Q: The target is bacterial 3-hydroxyacyl-[acyl-carrier-protein] dehydratase FabZ: MPGVLIVEAMAQTAGCLVVESLGKQSEGKLVYFMSIENARFRKPVVPGDQLIINVEKTRERGNVFKFDGKVYVEEVVVAEARFSAMIVDK

The starting nanobody, numbered sequentially, is: QVQLVETGGGLVQPGGSLKLSCAASGSISSSYNMGWYRQAPGKQRELVATMLGNGEILSEDSVKGRFTISRDNAKNTVYLQMNSLKPEDTAVYYCNAFNWGESLENYWGQGTQVTVSS

A: All structures and outcomes here are computed predictions, with no laboratory measurement behind them.

Q: What happens on changing the nanobody's tryptophan 100 to isoleucine and leucine 104 to phenylalanine?

A: Both sit in CDR3. Trp100 lies against target Ala14, Gly15, Val18, Val31, Phe33 and Ala85, while Leu104 pairs backbones with target Val31. The change is expected to hurt. No reliable pose emerges, so neither substitution can be singled out.

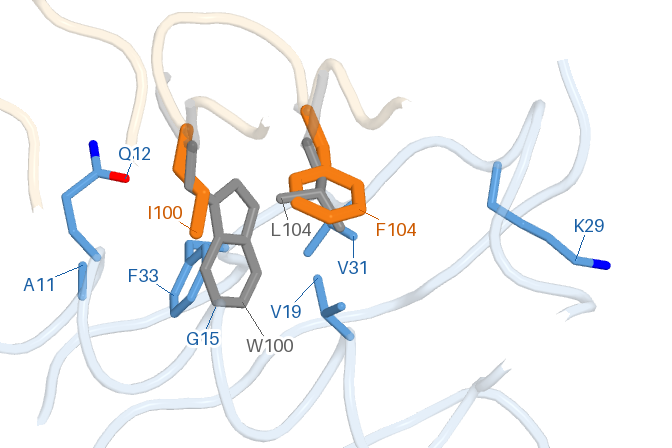
Tryptophan 100 to isoleucine and leucine 104 to phenylalanine, with old side chains gray, new ones orange, and target residues, including Val31 and Phe33, blue. In every panel, a dashed line is a polar contact in that particular model; only those that persist from model to model count as bonds in the text.

Q: What about asparagine 54 to aspartate, leucine 58 to tyrosine, tryptophan 100 to leucine and leucine 104 to valine?

A: In CDR2, Asn54 has no steady partner and Leu58 touches target Thr13; the CDR3 pair share target Val31. This round is expected to hurt. The nanobody's placement is uncertain, leaving the cause open.

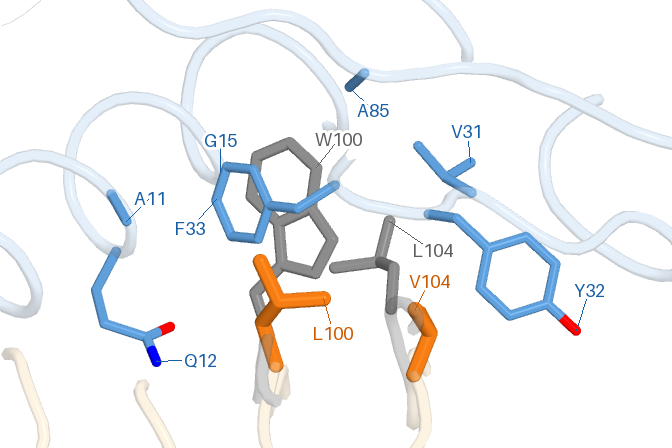
Tryptophan 100 to leucine and leucine 104 to valine, overlaid on the earlier pose near target Val31.

Q: And asparagine 96 to lysine with leucine 104 to valine?

A: Asn96 grazes target Val19, and Leu104 rests on target Val31. These are expected to hurt badly. There is no dependable pose, though a charge beside hydrophobic Val19 may be costly.

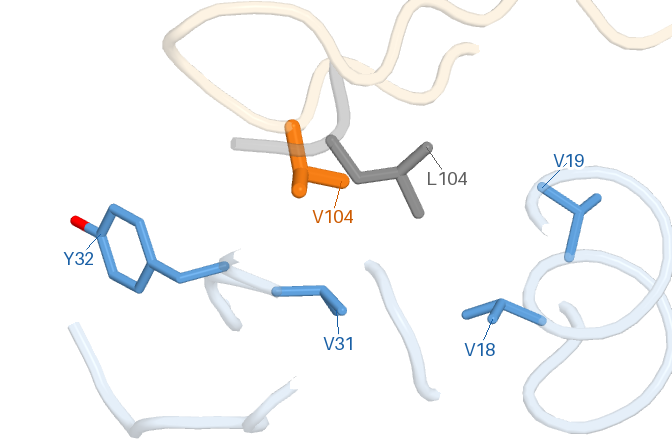
Leucine 104 to valine, overlaid on the earlier pose near target Val19 and Val31.

Q: How about leucine 58 to serine, phenylalanine 98 to tyrosine, asparagine 99 to isoleucine and tryptophan 100 to alanine?

A: All four meet one target helix: Leu58 at Thr13, Phe98 at Gly15, Cys16 and Val19, Asn99 faintly at Gln12, and Trp100 around Gly15. The set is expected to hurt. The pose is unresolved, but alanine plausibly gives up hydrophobic packing.

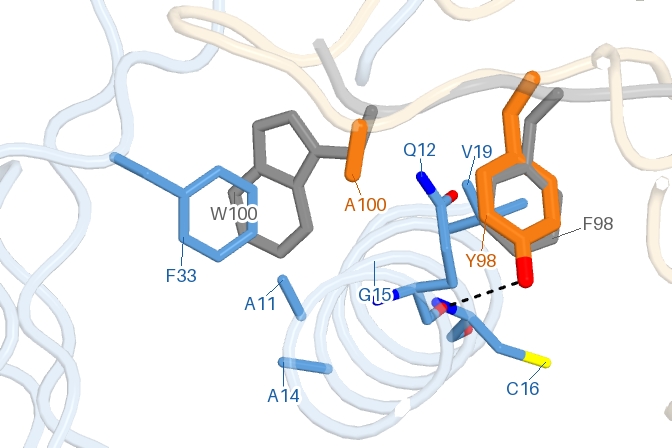
Tryptophan 100 to alanine and phenylalanine 98 to tyrosine, near target Gly15 and Cys16.

Q: Serine 103 to tryptophan and leucine 104 to methionine?

A: The original residues contact a target strand at Tyr32 and Val31, respectively. Replacing them is expected to hurt, with no trustworthy structure to explain why.

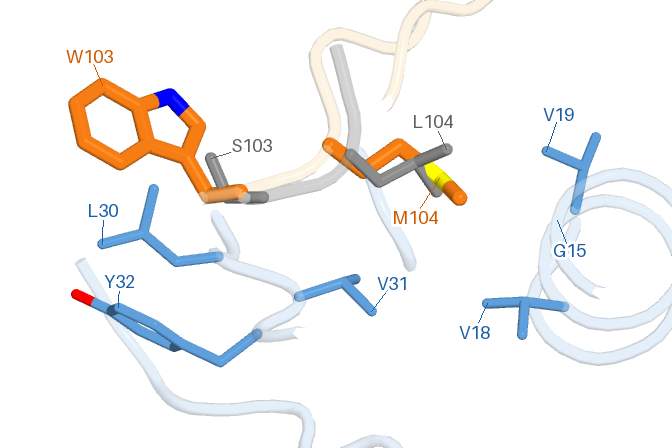
Serine 103 to tryptophan and leucine 104 to methionine, near target Val31 and Tyr32.

Q: What of leucine 58 to phenylalanine, phenylalanine 98 to isoleucine, glutamate 102 to threonine and leucine 104 to isoleucine?

A: Leu58 and Phe98 lie on the target helix, while Glu102 skims the strand that Leu104 holds. This combination is expected to hurt. Its contacts are too uncertain to interpret.

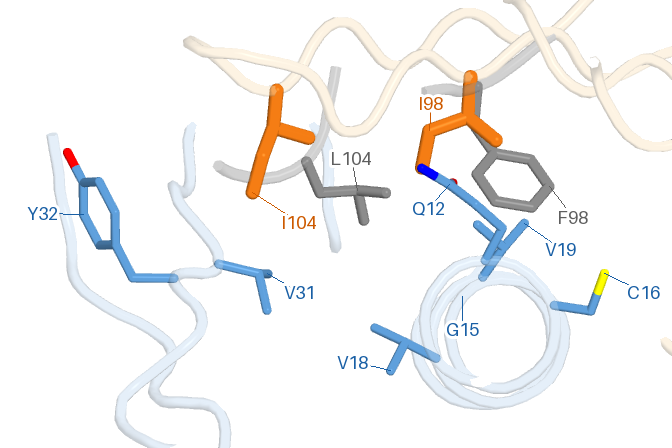
Phenylalanine 98 to isoleucine and leucine 104 to isoleucine, overlaid on the earlier pose near target Cys16 and Val31.

Q: And leucine 58 to lysine with asparagine 106 to serine?

A: Leu58 touches target Thr13; Asn106 touches target Val19 and hydrogen-bonds to Ser26. The pair is expected to help greatly, and this becomes the parent sequence for further substitutions. Lys58 retains Thr13 and bonds to the backbone of target Ile53. Ser106 keeps the Ser26 bond and packs there, and binder Leu104 gains target Val18. Lysine's long reach and polar tip may contribute, as may serine's compactness, but their effects are not separated.

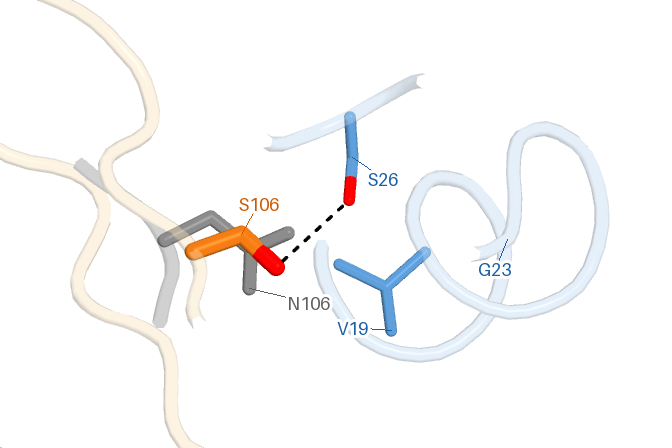
Asparagine 106 to serine, near target Val19, Gly23 and Ser26.

Q: What about tryptophan 100 to isoleucine and serine 103 to histidine?

A: Trp100 bridges the target's helix and strand, and Ser103 touches target Tyr32. Against the new parent sequence, this is expected to hurt. Ile100 reaches only target Gln12 and Phe33, and His103 meets target Leu30 instead. Reduced packing without compensation elsewhere is a likely reason.

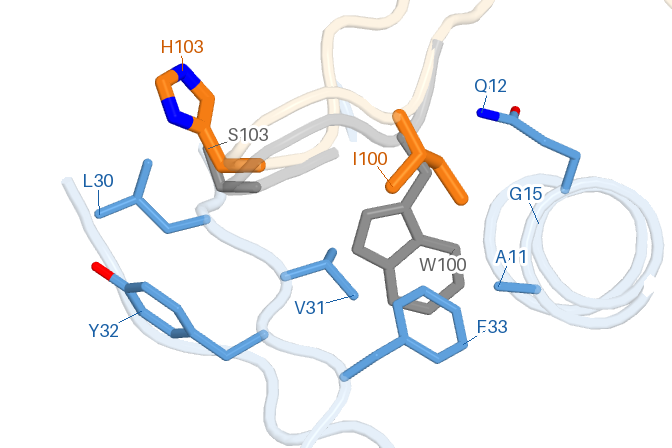
Tryptophan 100 to isoleucine and serine 103 to histidine, near target Gln12, Leu30 and Phe33.

Q: Serine 103 to asparagine and serine 106 to asparagine?

A: These serines contact target Tyr32 and Ser26, respectively. The round is expected to hurt considerably. Asn103 only brushes the strand, and Asn106 bonds to Ser26 without packing. Binder Arg45 also loses its bonds to the backbone of target Glu20 and Ser21, suggesting that the larger side chains shift the whole fit.

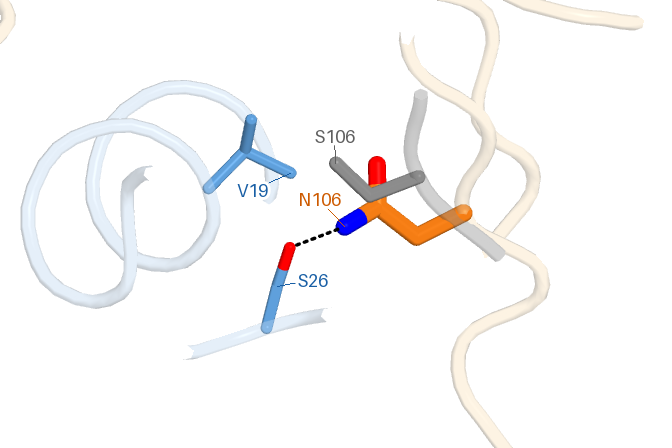
Serine 106 to asparagine, near target Val19 and Ser26.

Q: How about leucine 52 to methionine, tryptophan 100 to isoleucine, glutamate 102 to isoleucine and leucine 104 to phenylalanine?

A: Leu52 grazes the target helix, Glu102 grazes the strand, and Trp100 spans both. Leu104 contacts target Val18, Val19 and Val31. Together the substitutions are expected to help, and all four enter the parent sequence.

Met52 packs against target Gln12 and Cys16, Ile100 holds Gln12 and Phe33, and Ile102 has no steady partner. Phe104 loses the backbone pairing but spreads across target Val19, Ser26, Lys29, Leu30 and Val31. That ring and the flexible methionine may offset the missing tryptophan. The same substitutions at 100 and 104 are unfavorable in the first round, so their value appears to depend on the surrounding sequence.

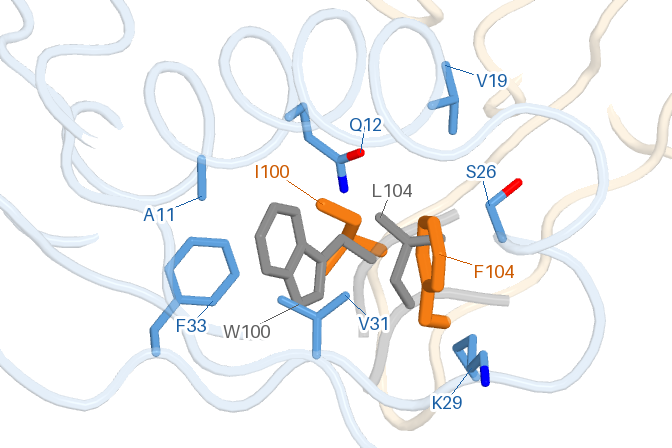
Tryptophan 100 to isoleucine and leucine 104 to phenylalanine, near target Gln12, Val19 and Val31.

Q: What of asparagine 33 to isoleucine, glutamate 56 to glycine, isoleucine 100 to threonine and tyrosine 107 to histidine?

A: Asn33, in CDR1, and Ile100 both bond to target Gln12. Glu56 holds target Ile52 and Ile53, and Tyr107 skims target Glu27. This is expected to hurt substantially. Ile33 packs against Gln12 without bonding, Thr100 scarcely reaches it, and Gly56 and His107 lack steady contacts. Binder Lys58 loses its Ile53 bond too, so weakened polar anchoring probably contributes.

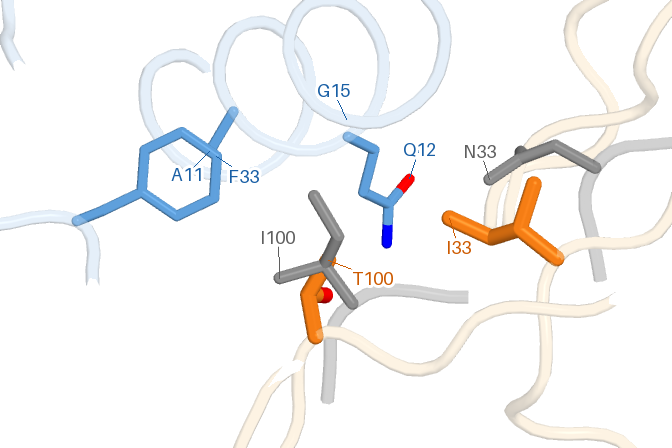
Isoleucine 100 to threonine and asparagine 33 to isoleucine, near target Gln12 and Phe33.

Q: Phenylalanine 98 to threonine and serine 106 to leucine?

A: Phe98 covers target Gln12, Gly15, Cys16 and Val19, and Ser106 bonds to target Ser26. Changing both is expected to hurt severely. No clear pose results, but threonine presumably covers less helix, and leucine lacks serine's hydroxyl.

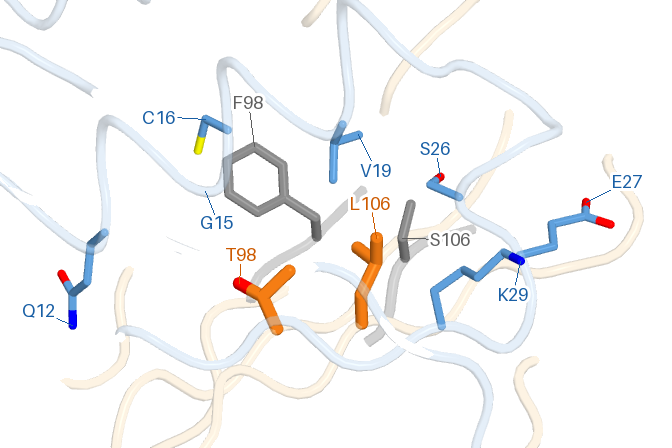
Phenylalanine 98 to threonine and serine 106 to leucine, near target Cys16 and Ser26.

Q: And lysine 58 to leucine, asparagine 99 to tyrosine, isoleucine 100 to tryptophan and phenylalanine 104 to isoleucine?

A: Lys58 now bonds to target Ile53 and Asn54. Asn99 grazes target Gln12, Ile100 packs there, and Phe104 stretches from target Val19 to Val31. The set is expected to hurt markedly. Trp100 regains broad packing and Tyr99 stays peripheral, but Leu58 trades its bonds for contact with target Thr13 and Cys16. Ile104 leaves Val19 and pairs backbones with target Gly28 and Lys29. The losses may outweigh the new contacts.

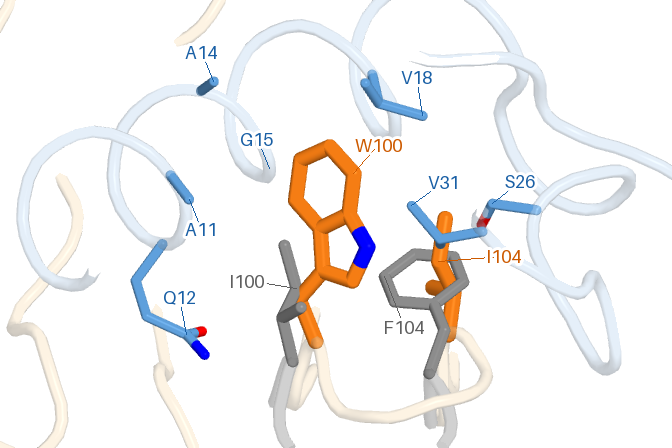
Isoleucine 100 to tryptophan and phenylalanine 104 to isoleucine, near target Gly15, Ser26 and Val31.

Q: Phenylalanine 104 to glutamate and tyrosine 107 to phenylalanine?

A: Phe104 covers the target's Val19 and Val31 patch, while Tyr107 brushes target Glu27. These substitutions are expected to hurt a great deal. Phe107 keeps that faint contact, but Glu104 only skims target Lys29 and Leu30. A carboxylate probably suits this largely nonpolar patch poorly.

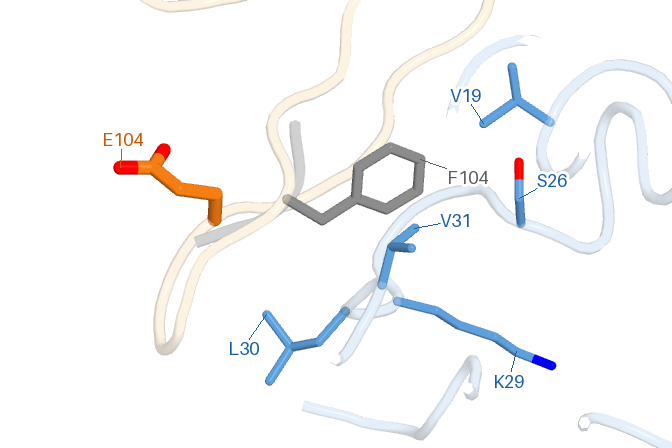
Phenylalanine 104 to glutamate, near target Val19, Lys29 and Val31.

Q: What about lysine 58 to histidine with phenylalanine 104 to glutamine?

A: Lys58 bonds to target Ile53 and Asn54, and Phe104 occupies that same patch. The pair is expected to hurt sharply. With no reliable pose, shorter reach at 58 and lost ring packing are only possible explanations.

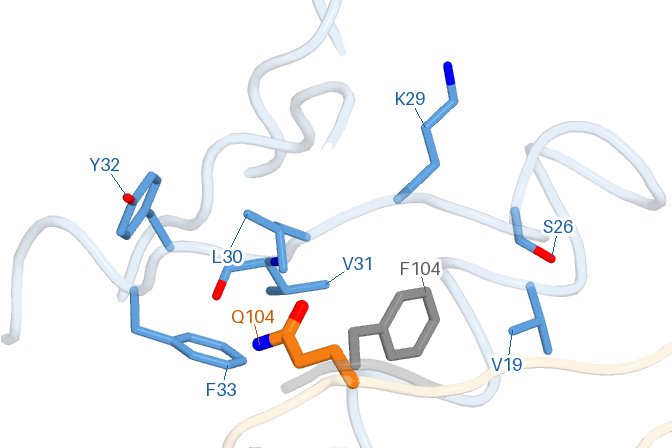
Phenylalanine 104 to glutamine, overlaid on the earlier pose near target Val19 and Val31.

Q: How about methionine 52 to leucine, asparagine 96 to aspartate, phenylalanine 98 to tryptophan and serine 103 to arginine?

A: The first three line the target helix between Gln12 and Val19, and Ser103 grazes target Leu30. This round is expected to hurt badly. Placement is uncertain, though added charge and bulk against the helix could be responsible.

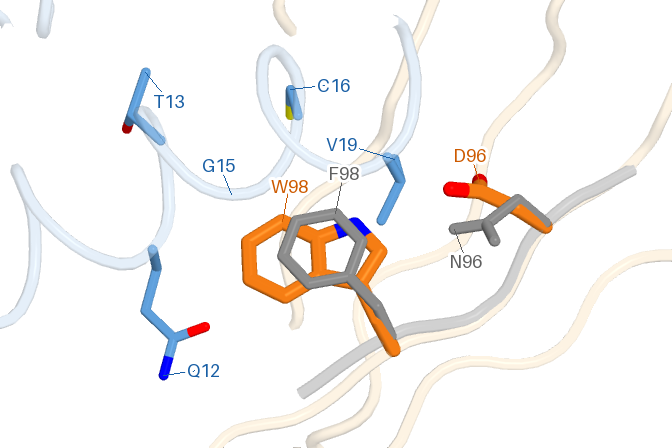
Phenylalanine 98 to tryptophan and asparagine 96 to aspartate, overlaid on the earlier pose near target Cys16 and Val19.

Q: Asparagine 96 to tryptophan and phenylalanine 98 to tryptophan?

A: Both existing residues press against target Val19. Enlarging them is expected to hurt greatly. No dependable pose emerges; two bulky rings may crowd the helix.

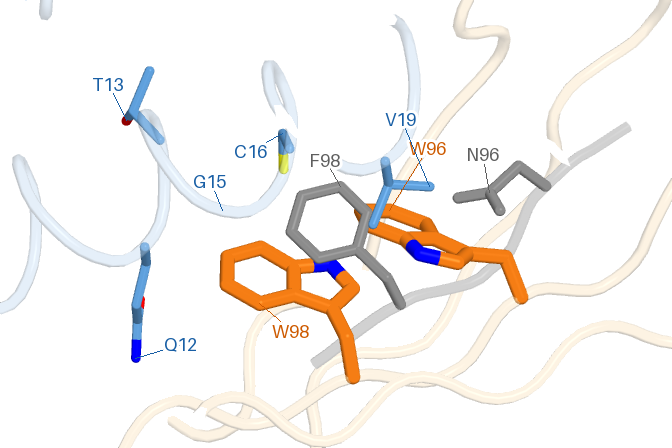
Asparagine 96 to tryptophan and phenylalanine 98 to tryptophan, near target Gly15 and Val19.

Q: And methionine 52 to glutamine, glutamate 56 to leucine, isoleucine 100 to tryptophan and tyrosine 107 to serine?

A: Met52 and Ile100 share target Gln12, Glu56 holds target Ile52 and Ile53, and Tyr107 skims target Glu27. The combination is expected to hurt. Gln52 bonds to target Ala9 and Thr13, Trp100 extends to Glu8 and Ala11, and Ser107 stays peripheral. However, Leu56 moves to target Leu51, and binder positions 56 and 58 both lose their Ile53 bonds, which may outweigh the gains.

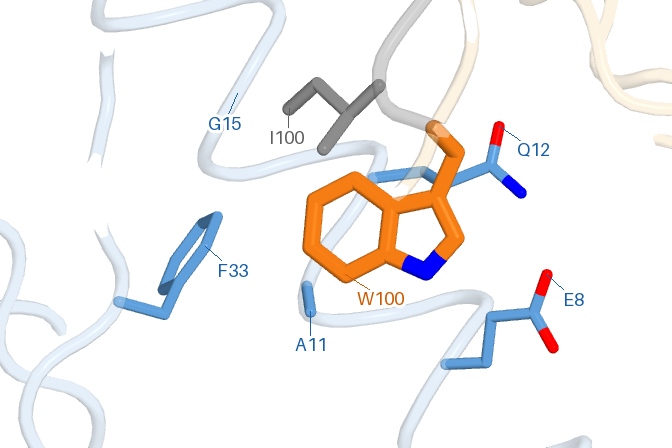
Isoleucine 100 to tryptophan, near target Glu8, Ala11, Gln12 and Phe33.

Q: Which design comes out best?

A: The one carrying leucine 52 to methionine, leucine 58 to lysine, tryptophan 100 to isoleucine, glutamate 102 to isoleucine, leucine 104 to phenylalanine and asparagine 106 to serine. It is predicted to be far better than the start, with moderate confidence in its interface: QVQLVETGGGLVQPGGSLKLSCAASGSISSSYNMGWYRQAPGKQRELVATMMGNGEIKSEDSVKGRFTISRDNAKNTVYLQMNSLKPEDTAVYYCNAFNIGISFESYWGQGTQVTVSS

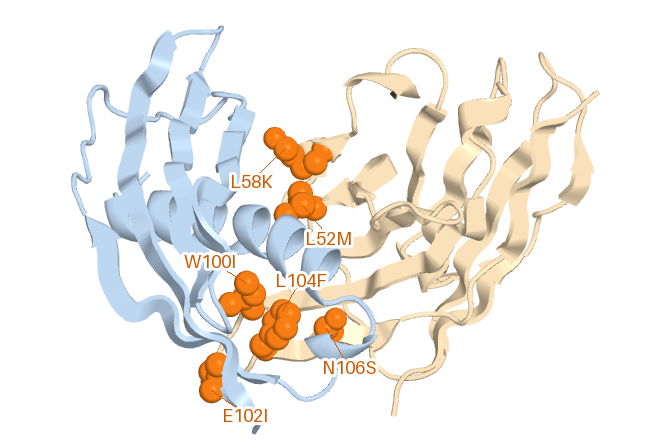
The final complex, with the target pale blue, the nanobody pale orange and substituted side chains as orange spheres.

Q: What does this target want from a binder?

A: The predictions favor hydrophobic cover over the target's Gln12 to Val19 helix and neighboring strand, supplied by binder Met52, Phe98, Ile100 and Phe104, with framework Tyr37 and Trp108 alongside. Around that core they favor hydrogen bonds: binder Asn33 to target Gln12, long polar Glu56 and Lys58 to the target's Ile53 backbone, and small Ser106 to target Ser26.

They disfavor designs that replace Phe98, put charge or bulk at 96, make 104 polar, or give up the Ile53 bonds. Whether tryptophan or isoleucine suits 100 seems to depend on context. Every round changes several residues, so these preferences are inferred from combinations.